Student: Which surface of the target, the sulfur carrier protein ThiS from Micrococcales, does this 93-residue minibinder cover?

The target sequence is MTDREHPPTIVLNGEHHELPGATSALDLIADVTGRELQTDGTPADGGRLGIALAVDGEVIRRGAWSGFALADGHTVDIVTAVQGG

The starting binder is NNLTPREQRRFDRRAVRETRRDLRQLLREAQQSEDLDFIEPRIAEVQLGVLLFLTRMKNPRKRLIVIRLTERYIRRVGRIVRQKEEEQRRRQQ

Predicted complex (target, then binder):
């Protein structure tokens, strides 16, 4: 019994999702998309990433992802932008 | 989801107000920005915010206002983005 804390768990798009320790919204987006992201949320390879994230019903802007710590019990919604052309 | 009727009315009013503000800001950003990588996530952010409002709003007239405003603004923003994408592609050919 070396650790009495459970891993933080969020509800991601309606399903339970365990987090590896301290995880920011930026970390989650990078993990879900498989993309390497810069601190401002843009892809390191210069491509496009039209994705949005909300926590507990509040949209977190891309520039704020790196500073937003996810916590046990957060409800997280992730969607992709409608392709405009 | 266990809002009193007064709290529900306040939420519905706030949803309309914030939707209008967010859509106007998005349109300004689309008109002013040459960075398409900036605009696409902004569109997604506004659309997600509207979706979240609509799942909780109860007043049918206010829901319709949110839907109509969002459709109108997203269509305008989408047209601007497509025009800017076309202009950039032509300049790089």

Tutor: Its second helix lies across the target's strands, over a nonpolar patch that includes Ala52, Leu53, Ala54 and Val79. The target's Arg48 and Arg62 flank the site, and its tail, ending in Gly84 and Gly85, meets the binder's third helix. All structures and binding effects here are computed predictions, not measurements. Each design is compared with the parent, the best one up to that point.

Student: The binder's Glu45, in the second helix, rests against the target's Ala52 and Val59. Tell me what E45V does to affinity.

Tutor: It lowers predicted affinity. No reliable binding arrangement emerges, so there are no new contacts to explain the loss.

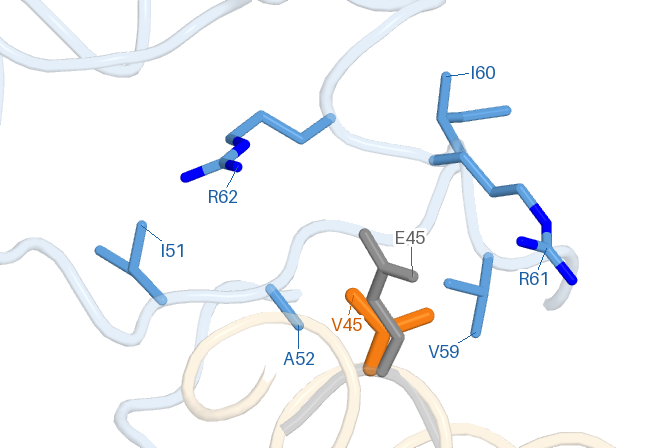
E45V is overlaid on the parent's pose, with the old side chain gray, the new one orange, and target residues including Ala52, Val59 and Arg61 blue. Dashes in these pictures mark polar contacts in a single prediction; the text counts only contacts that most of the models share.

Student: Might E45P, replacing that same glutamate, be expected to bind more poorly?

Tutor: No, predicted binding is similar, and the parent stays. The binder sits differently, with Pro45 making no lasting target contact, which suggests that glutamate here is not indispensable.

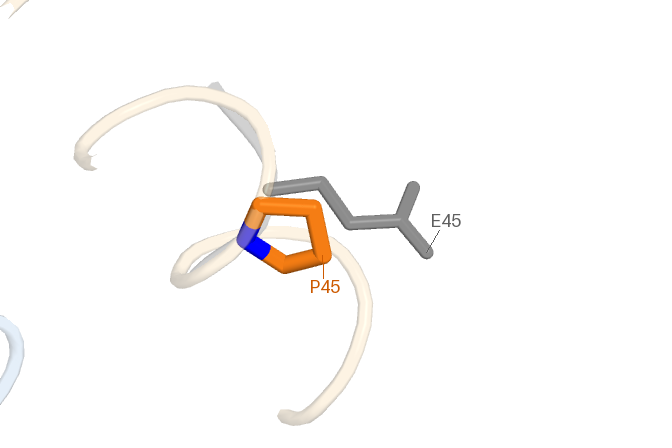
E45P is shown with the parent overlaid on the new pose.

Student: The binder's Asn1 lies in a loop, with no stable target contact. Does N1H weaken the hold?

Tutor: No, the predicted hold becomes firmer, and N1H is carried forward. His1 has no steady partner either. The binder's Glu45 gains a salt bridge to the target's Arg61, but how the mutation would cause that is unclear.

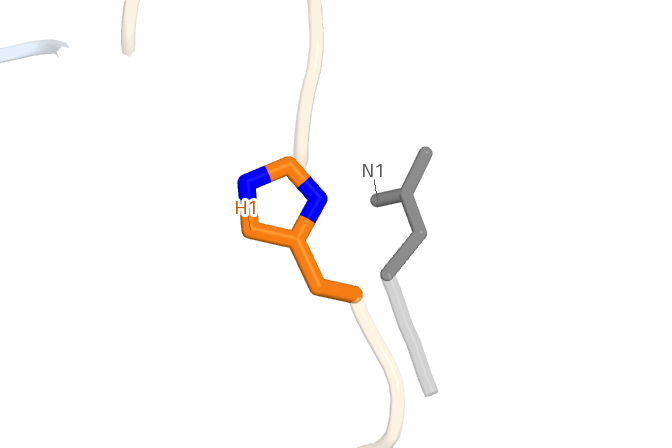
N1H is shown with no target residue near enough to draw.

Student: In the second helix, Leu48 nestles among the target's Ala52, Leu53, Ala54, Val59 and Val79. Identify the impact of L48N on binding strength.

Tutor: Computed binding strength decreases. The binder shifts, and Asn48 only grazes the target's Ala52. A shorter, polar amide probably cannot cover this nonpolar patch as leucine does.

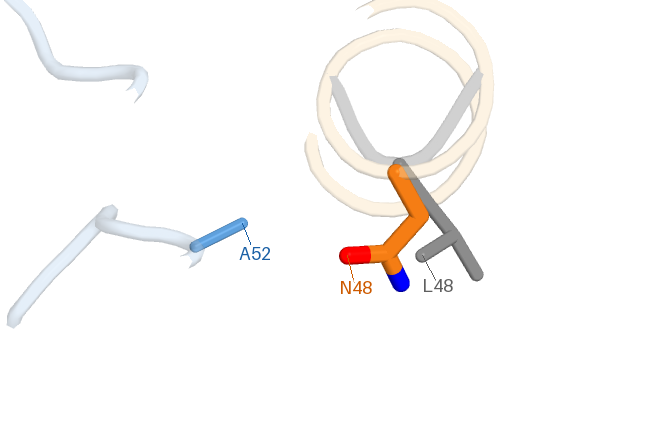
L48N appears beside the target's Ala52, with the parent overlaid on the new pose.

Student: Glu85, in the binder's third helix, forms a salt bridge with the target's Arg48. What does E85K do to affinity?

Tutor: Predicted affinity falls. The pose changes, and Lys85 finds no consistent partner. Reversing the charge likely turns attraction to that arginine into repulsion.

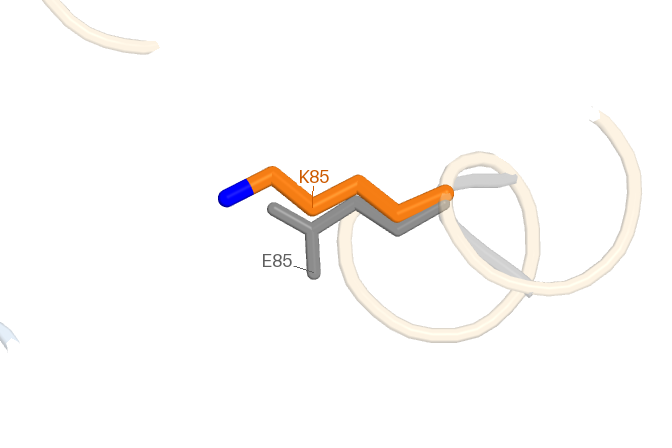
E85K is shown with the parent superimposed on the new pose.

Student: The binder's Glu40 pairs with the target's Arg48 and hydrogen-bonds to its Gln83. Ala44 touches the target's Ile51, Ala52 and Ala81, while Glu45 meets its Ala52, Val59, Arg61 and Arg62 backbone. Might E40N, A44M and E45Y together bind more poorly?

Tutor: Yes, far poorer binding is expected, and the binder cannot be placed reliably. Losing two negative charges while adding bulk along the second helix could explain it, but no single mutation can be blamed.

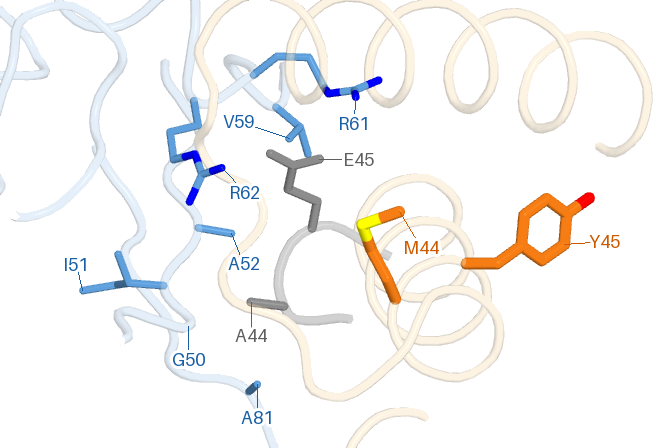
E45Y and A44M are overlaid on the parent's pose near the target's Ile51, Ala52, Val59 and Arg61.

Student: Does E40D, which keeps the charge facing the target's Arg48 and Gln83, loosen the hold?

Tutor: Yes, the predicted hold is greatly reduced, with no dependable pose. Aspartate is one carbon shorter, so reach probably matters as well as charge.

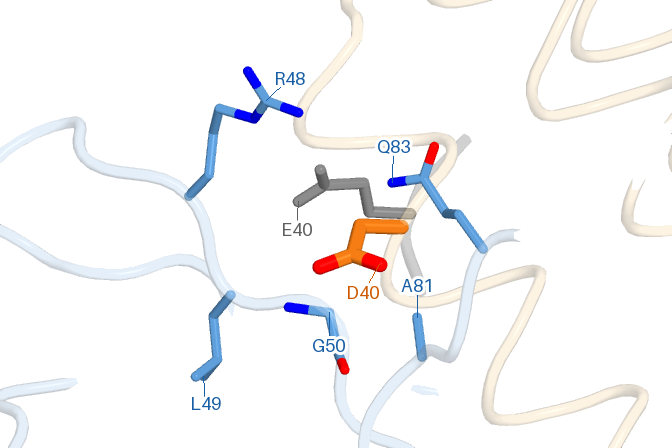
E40D is overlaid on the parent's pose beside the target's Arg48 and Gln83.

Student: Pro41, within the binder's second helix, leans on the target's Arg62. How does P41Q affect binding strength?

Tutor: Predicted strength increases greatly, so P41Q joins N1H in the parent. Gln41 keeps that contact and hydrogen-bonds to the backbone of the target's Ile51. The binder's Asp37 trades a backbone hydrogen bond with the target's Arg62 for a salt bridge, and gains contacts with its Arg48 and Leu49, though Glu45 stops resting against the target's Arg61. Glutamine offers hydrogen-bond donors that proline lacks, and may also suit the helix better.

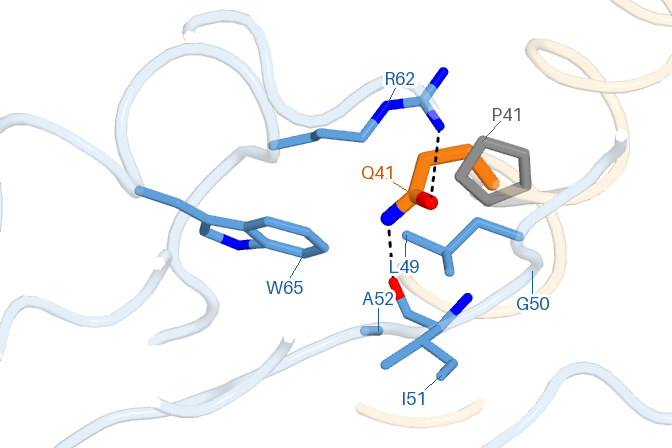
P41Q is shown among the target's Leu49, Ile51, Arg62 and Trp65.

Student: The binder's Leu48 still covers the nonpolar patch. Tell me what L48E does to affinity.

Tutor: It sharply lowers predicted affinity. In an altered pose, Glu48 touches only the target's Val59. Burying a charge on that patch is probably too costly.

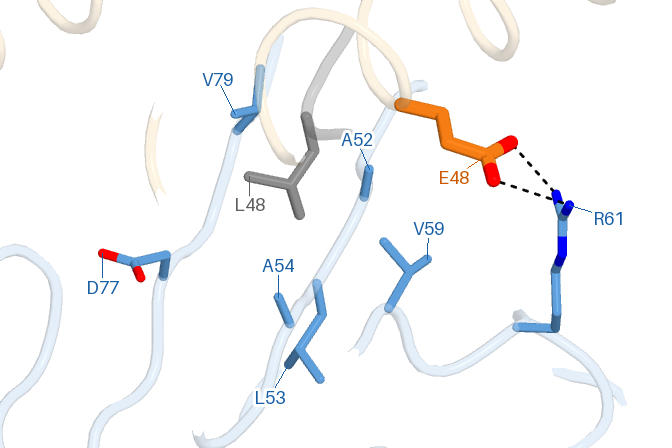
L48E is shown with the target's Ala52, Ala54, Val59 and Val79.

Student: Along the second helix, Asp37 engages the target's Arg48, Arg62 and Leu49 backbone, Ile43 touches its Ala81 and Gln83, and Gly49 grazes its Val59. Might a design with D37Q, I43S and G49T bind more poorly?

Tutor: Yes, much poorer binding is expected. The binder is repositioned, and none of the new residues keeps a target contact. The lost salt bridge and lost nonpolar packing may both contribute.

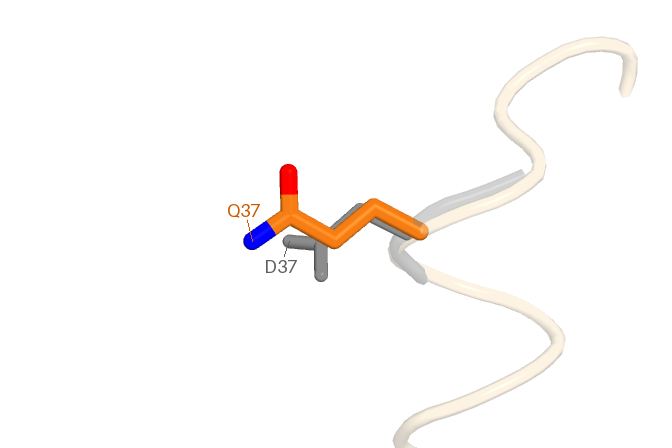
D37Q is shown with the parent overlaid on the new pose.

Student: The binder's Ala44 fits against the target's Ile51, Ala52 and Ala81. Does A44T reduce the hold?

Tutor: Yes, the modelled hold is far weaker, and no convincing arrangement emerges. The space seems to fit a methyl group but not threonine's branched, polar side chain.

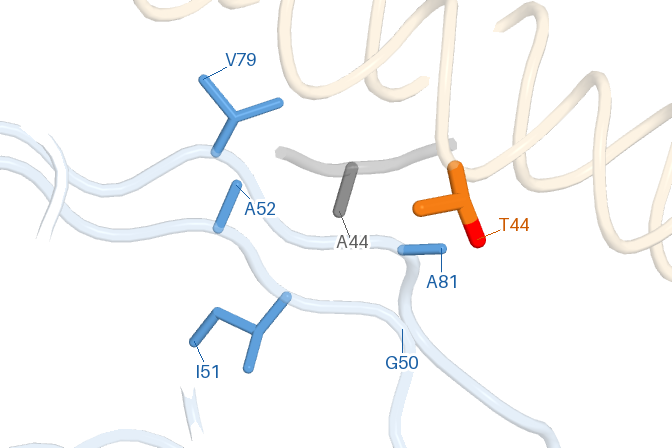
A44T is shown beside the target's Ile51, Ala52 and Ala81.

Student: The binder's Leu36, also in the second helix, lies against the target's Arg48, which Glu40 pairs with, and Ala44 fills that small space. Identify the impact of L36M, E40F and A44G together.

Tutor: Computed binding strength decreases. Met36 only brushes the target's Arg48, Phe40 rests against its Arg48 and Gly84 without a salt bridge, and Gly44 hardly reaches its Ala52 and Ala81. Looser packing and the missing charge are plausible causes, but cannot be separated.

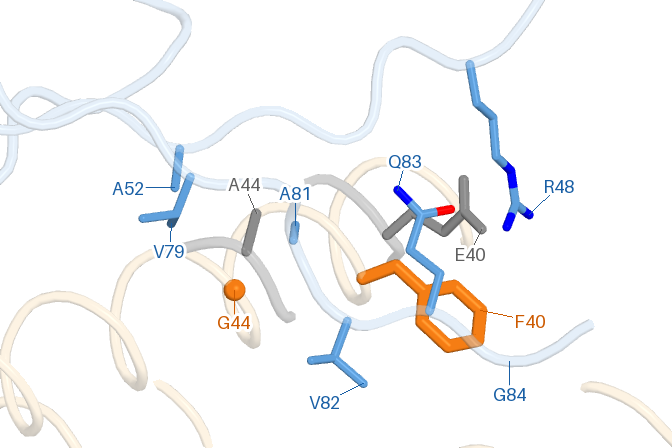
E40F and A44G are shown with the target's Arg48, Ala52, Ala81 and Gly84.

Student: Between that same Glu40 and Ala44, the binder's Gln41 bonds to the target's Ile51 backbone and touches its Arg62. What do E40N, Q41K and A44K do to affinity?

Tutor: Predicted affinity drops steeply. The binder moves, Asn40 just skims the target's Arg48, and neither lysine keeps a partner. Added positive charge near the target's arginines and crowding at binder position 44 could both hurt.

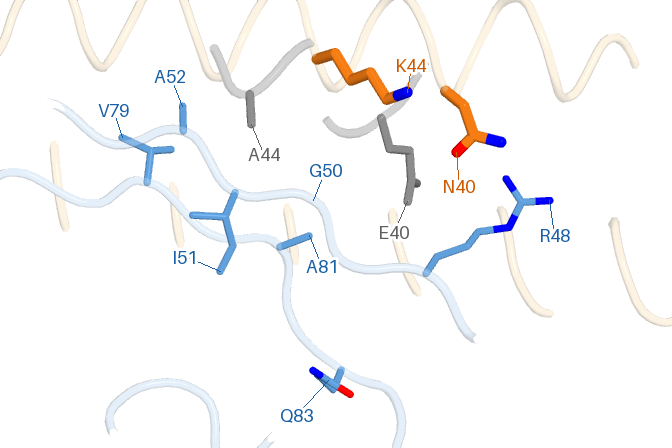
A44K and E40N are shown near the target's Arg48, Ile51, Ala52 and Ala81.

Student: L48F keeps a nonpolar residue on the patch that the binder's leucine covers. Might it bind more poorly?

Tutor: Yes, far poorer binding is expected. Phe48 retains leucine's partners and adds the target's Asp77, but the binder's Leu36 and Ile43 lose their packing against the target. The larger ring may keep the rest of the helix from settling.

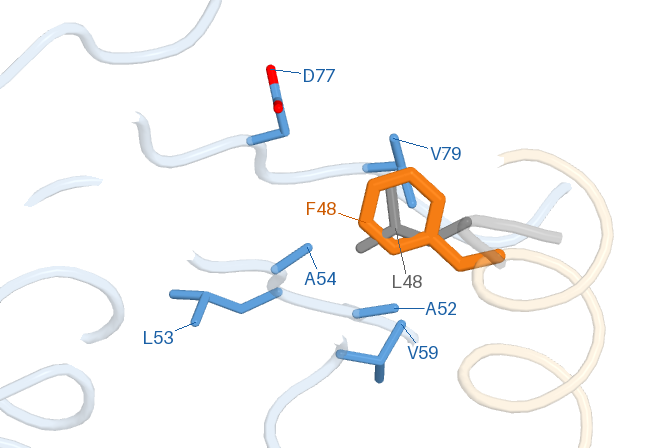
L48F is shown among the target's Ala52, Leu53, Ala54, Val59, Asp77 and Val79.

Student: The binder's Gln41 holds the target's Ile51 and Arg62, and Glu45 meets its Ala52, Val59 and Arg62 backbone. Gly78, in the third helix, grazes the target's Gln83 and Gly84. Do Q41N, E45R and G78A weaken the hold?

Tutor: Yes, the predicted hold is much weaker, with no trustworthy pose. A shorter amide might miss the target's backbone, and arginine might repel its Arg61 and Arg62, but neither effect is isolated.

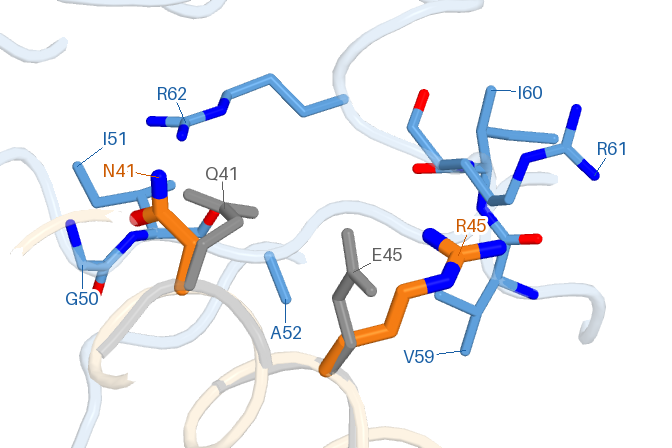
Q41N and E45R are overlaid on the parent's pose near the target's Ile51, Val59, Arg61 and Arg62.

Student: The binder's Asp37 touches the target's Arg48, hydrogen-bonds to its Leu49 backbone and pairs with its Arg62. What is the impact of D37Y?

Tutor: Predicted binding strength decreases greatly. Tyr37 lies against the target's Thr42 and Arg48, but both polar links are gone. Ring packing apparently cannot replace a compact carboxylate here.

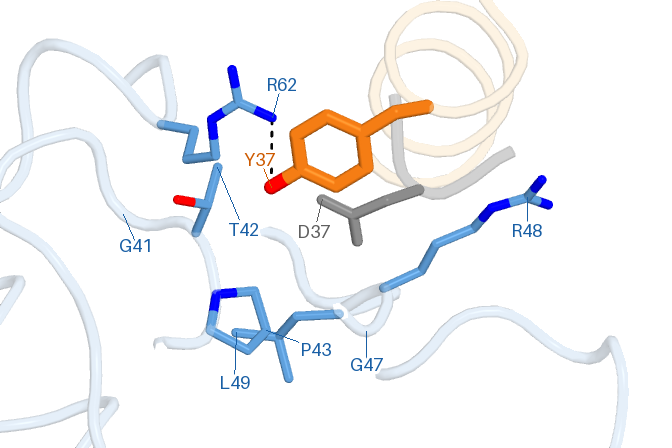
D37Y is shown with the target's Thr42, Arg48, Leu49 and Arg62.

Student: In the second helix, Gly49 grazes the target's Val59 and Thr55 has no steady partner. In the third, Ile74 touches the target's Gln83. Tell me what G49R, T55R and I74M do to affinity.

Tutor: They raise predicted affinity, and all are kept. Arg49 still only grazes the target's Val59, Arg55 forms a salt bridge with its Asp77, and Met74 brushes its Gly84. The binder's Glu40 now touches the target's Gly50, and Gln41 hydrogen-bonds to its Arg62, while Ile43 loses the target's Gln83 and Glu45 its Arg62 backbone. The new salt bridge is a plausible contributor, though no design tests it alone.

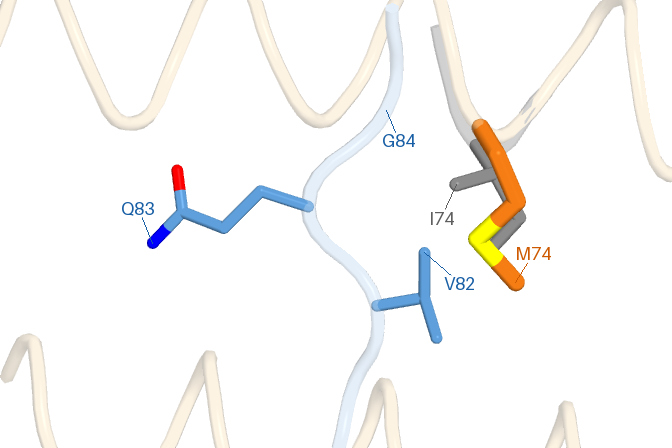
I74M is shown beside the target's Val82, Gln83 and Gly84.

Student: Which design is best overall?

Tutor: The one carrying N1H, P41Q, G49R, T55R and I74M. It is predicted to bind far better than the start, with a confidently modelled interface.

Its sequence is HNLTPREQRRFDRRAVRETRRDLRQLLREAQQSEDLDFIEQRIAEVQLRVLLFLRRMKNPRKRLIVIRLTERYMRRVGRIVRQKEEEQRRRQQ

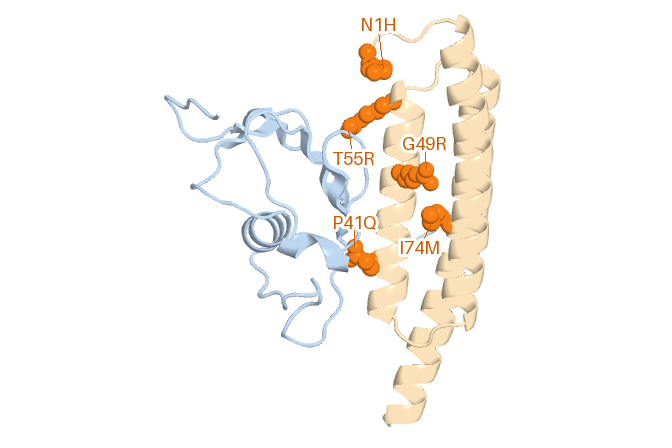
The whole complex shows the target in pale blue and the binder in pale orange, with side chains that differ from the start as orange spheres.

Student: What does this target want from a binder?

Tutor: The predictions favor a closely seated helix with a precisely sized nonpolar center. The binder's Ala44 fits the tight space by the target's Ile51, Ala52 and Ala81, while Leu48 covers the strand patch better than a polar, charged or aromatic replacement.

Around that center, they favor acidic binder residues facing the target's arginines: Asp37 for Arg62, and Glu40 and Glu85 for Arg48. Glutamine at binder position 41 reaches the target's backbone, and arginine at 55 may help by pairing with its Asp77. Binder position 45 is less clear, and the benefit of His1 is unexplained.

On the binder, the predictions argue against enlarging Ala44, shortening Glu40, removing the charge of Asp37 or reversing that of Glu85. They also caution against adding bulk for an extra contact when it costs packing elsewhere along the helix.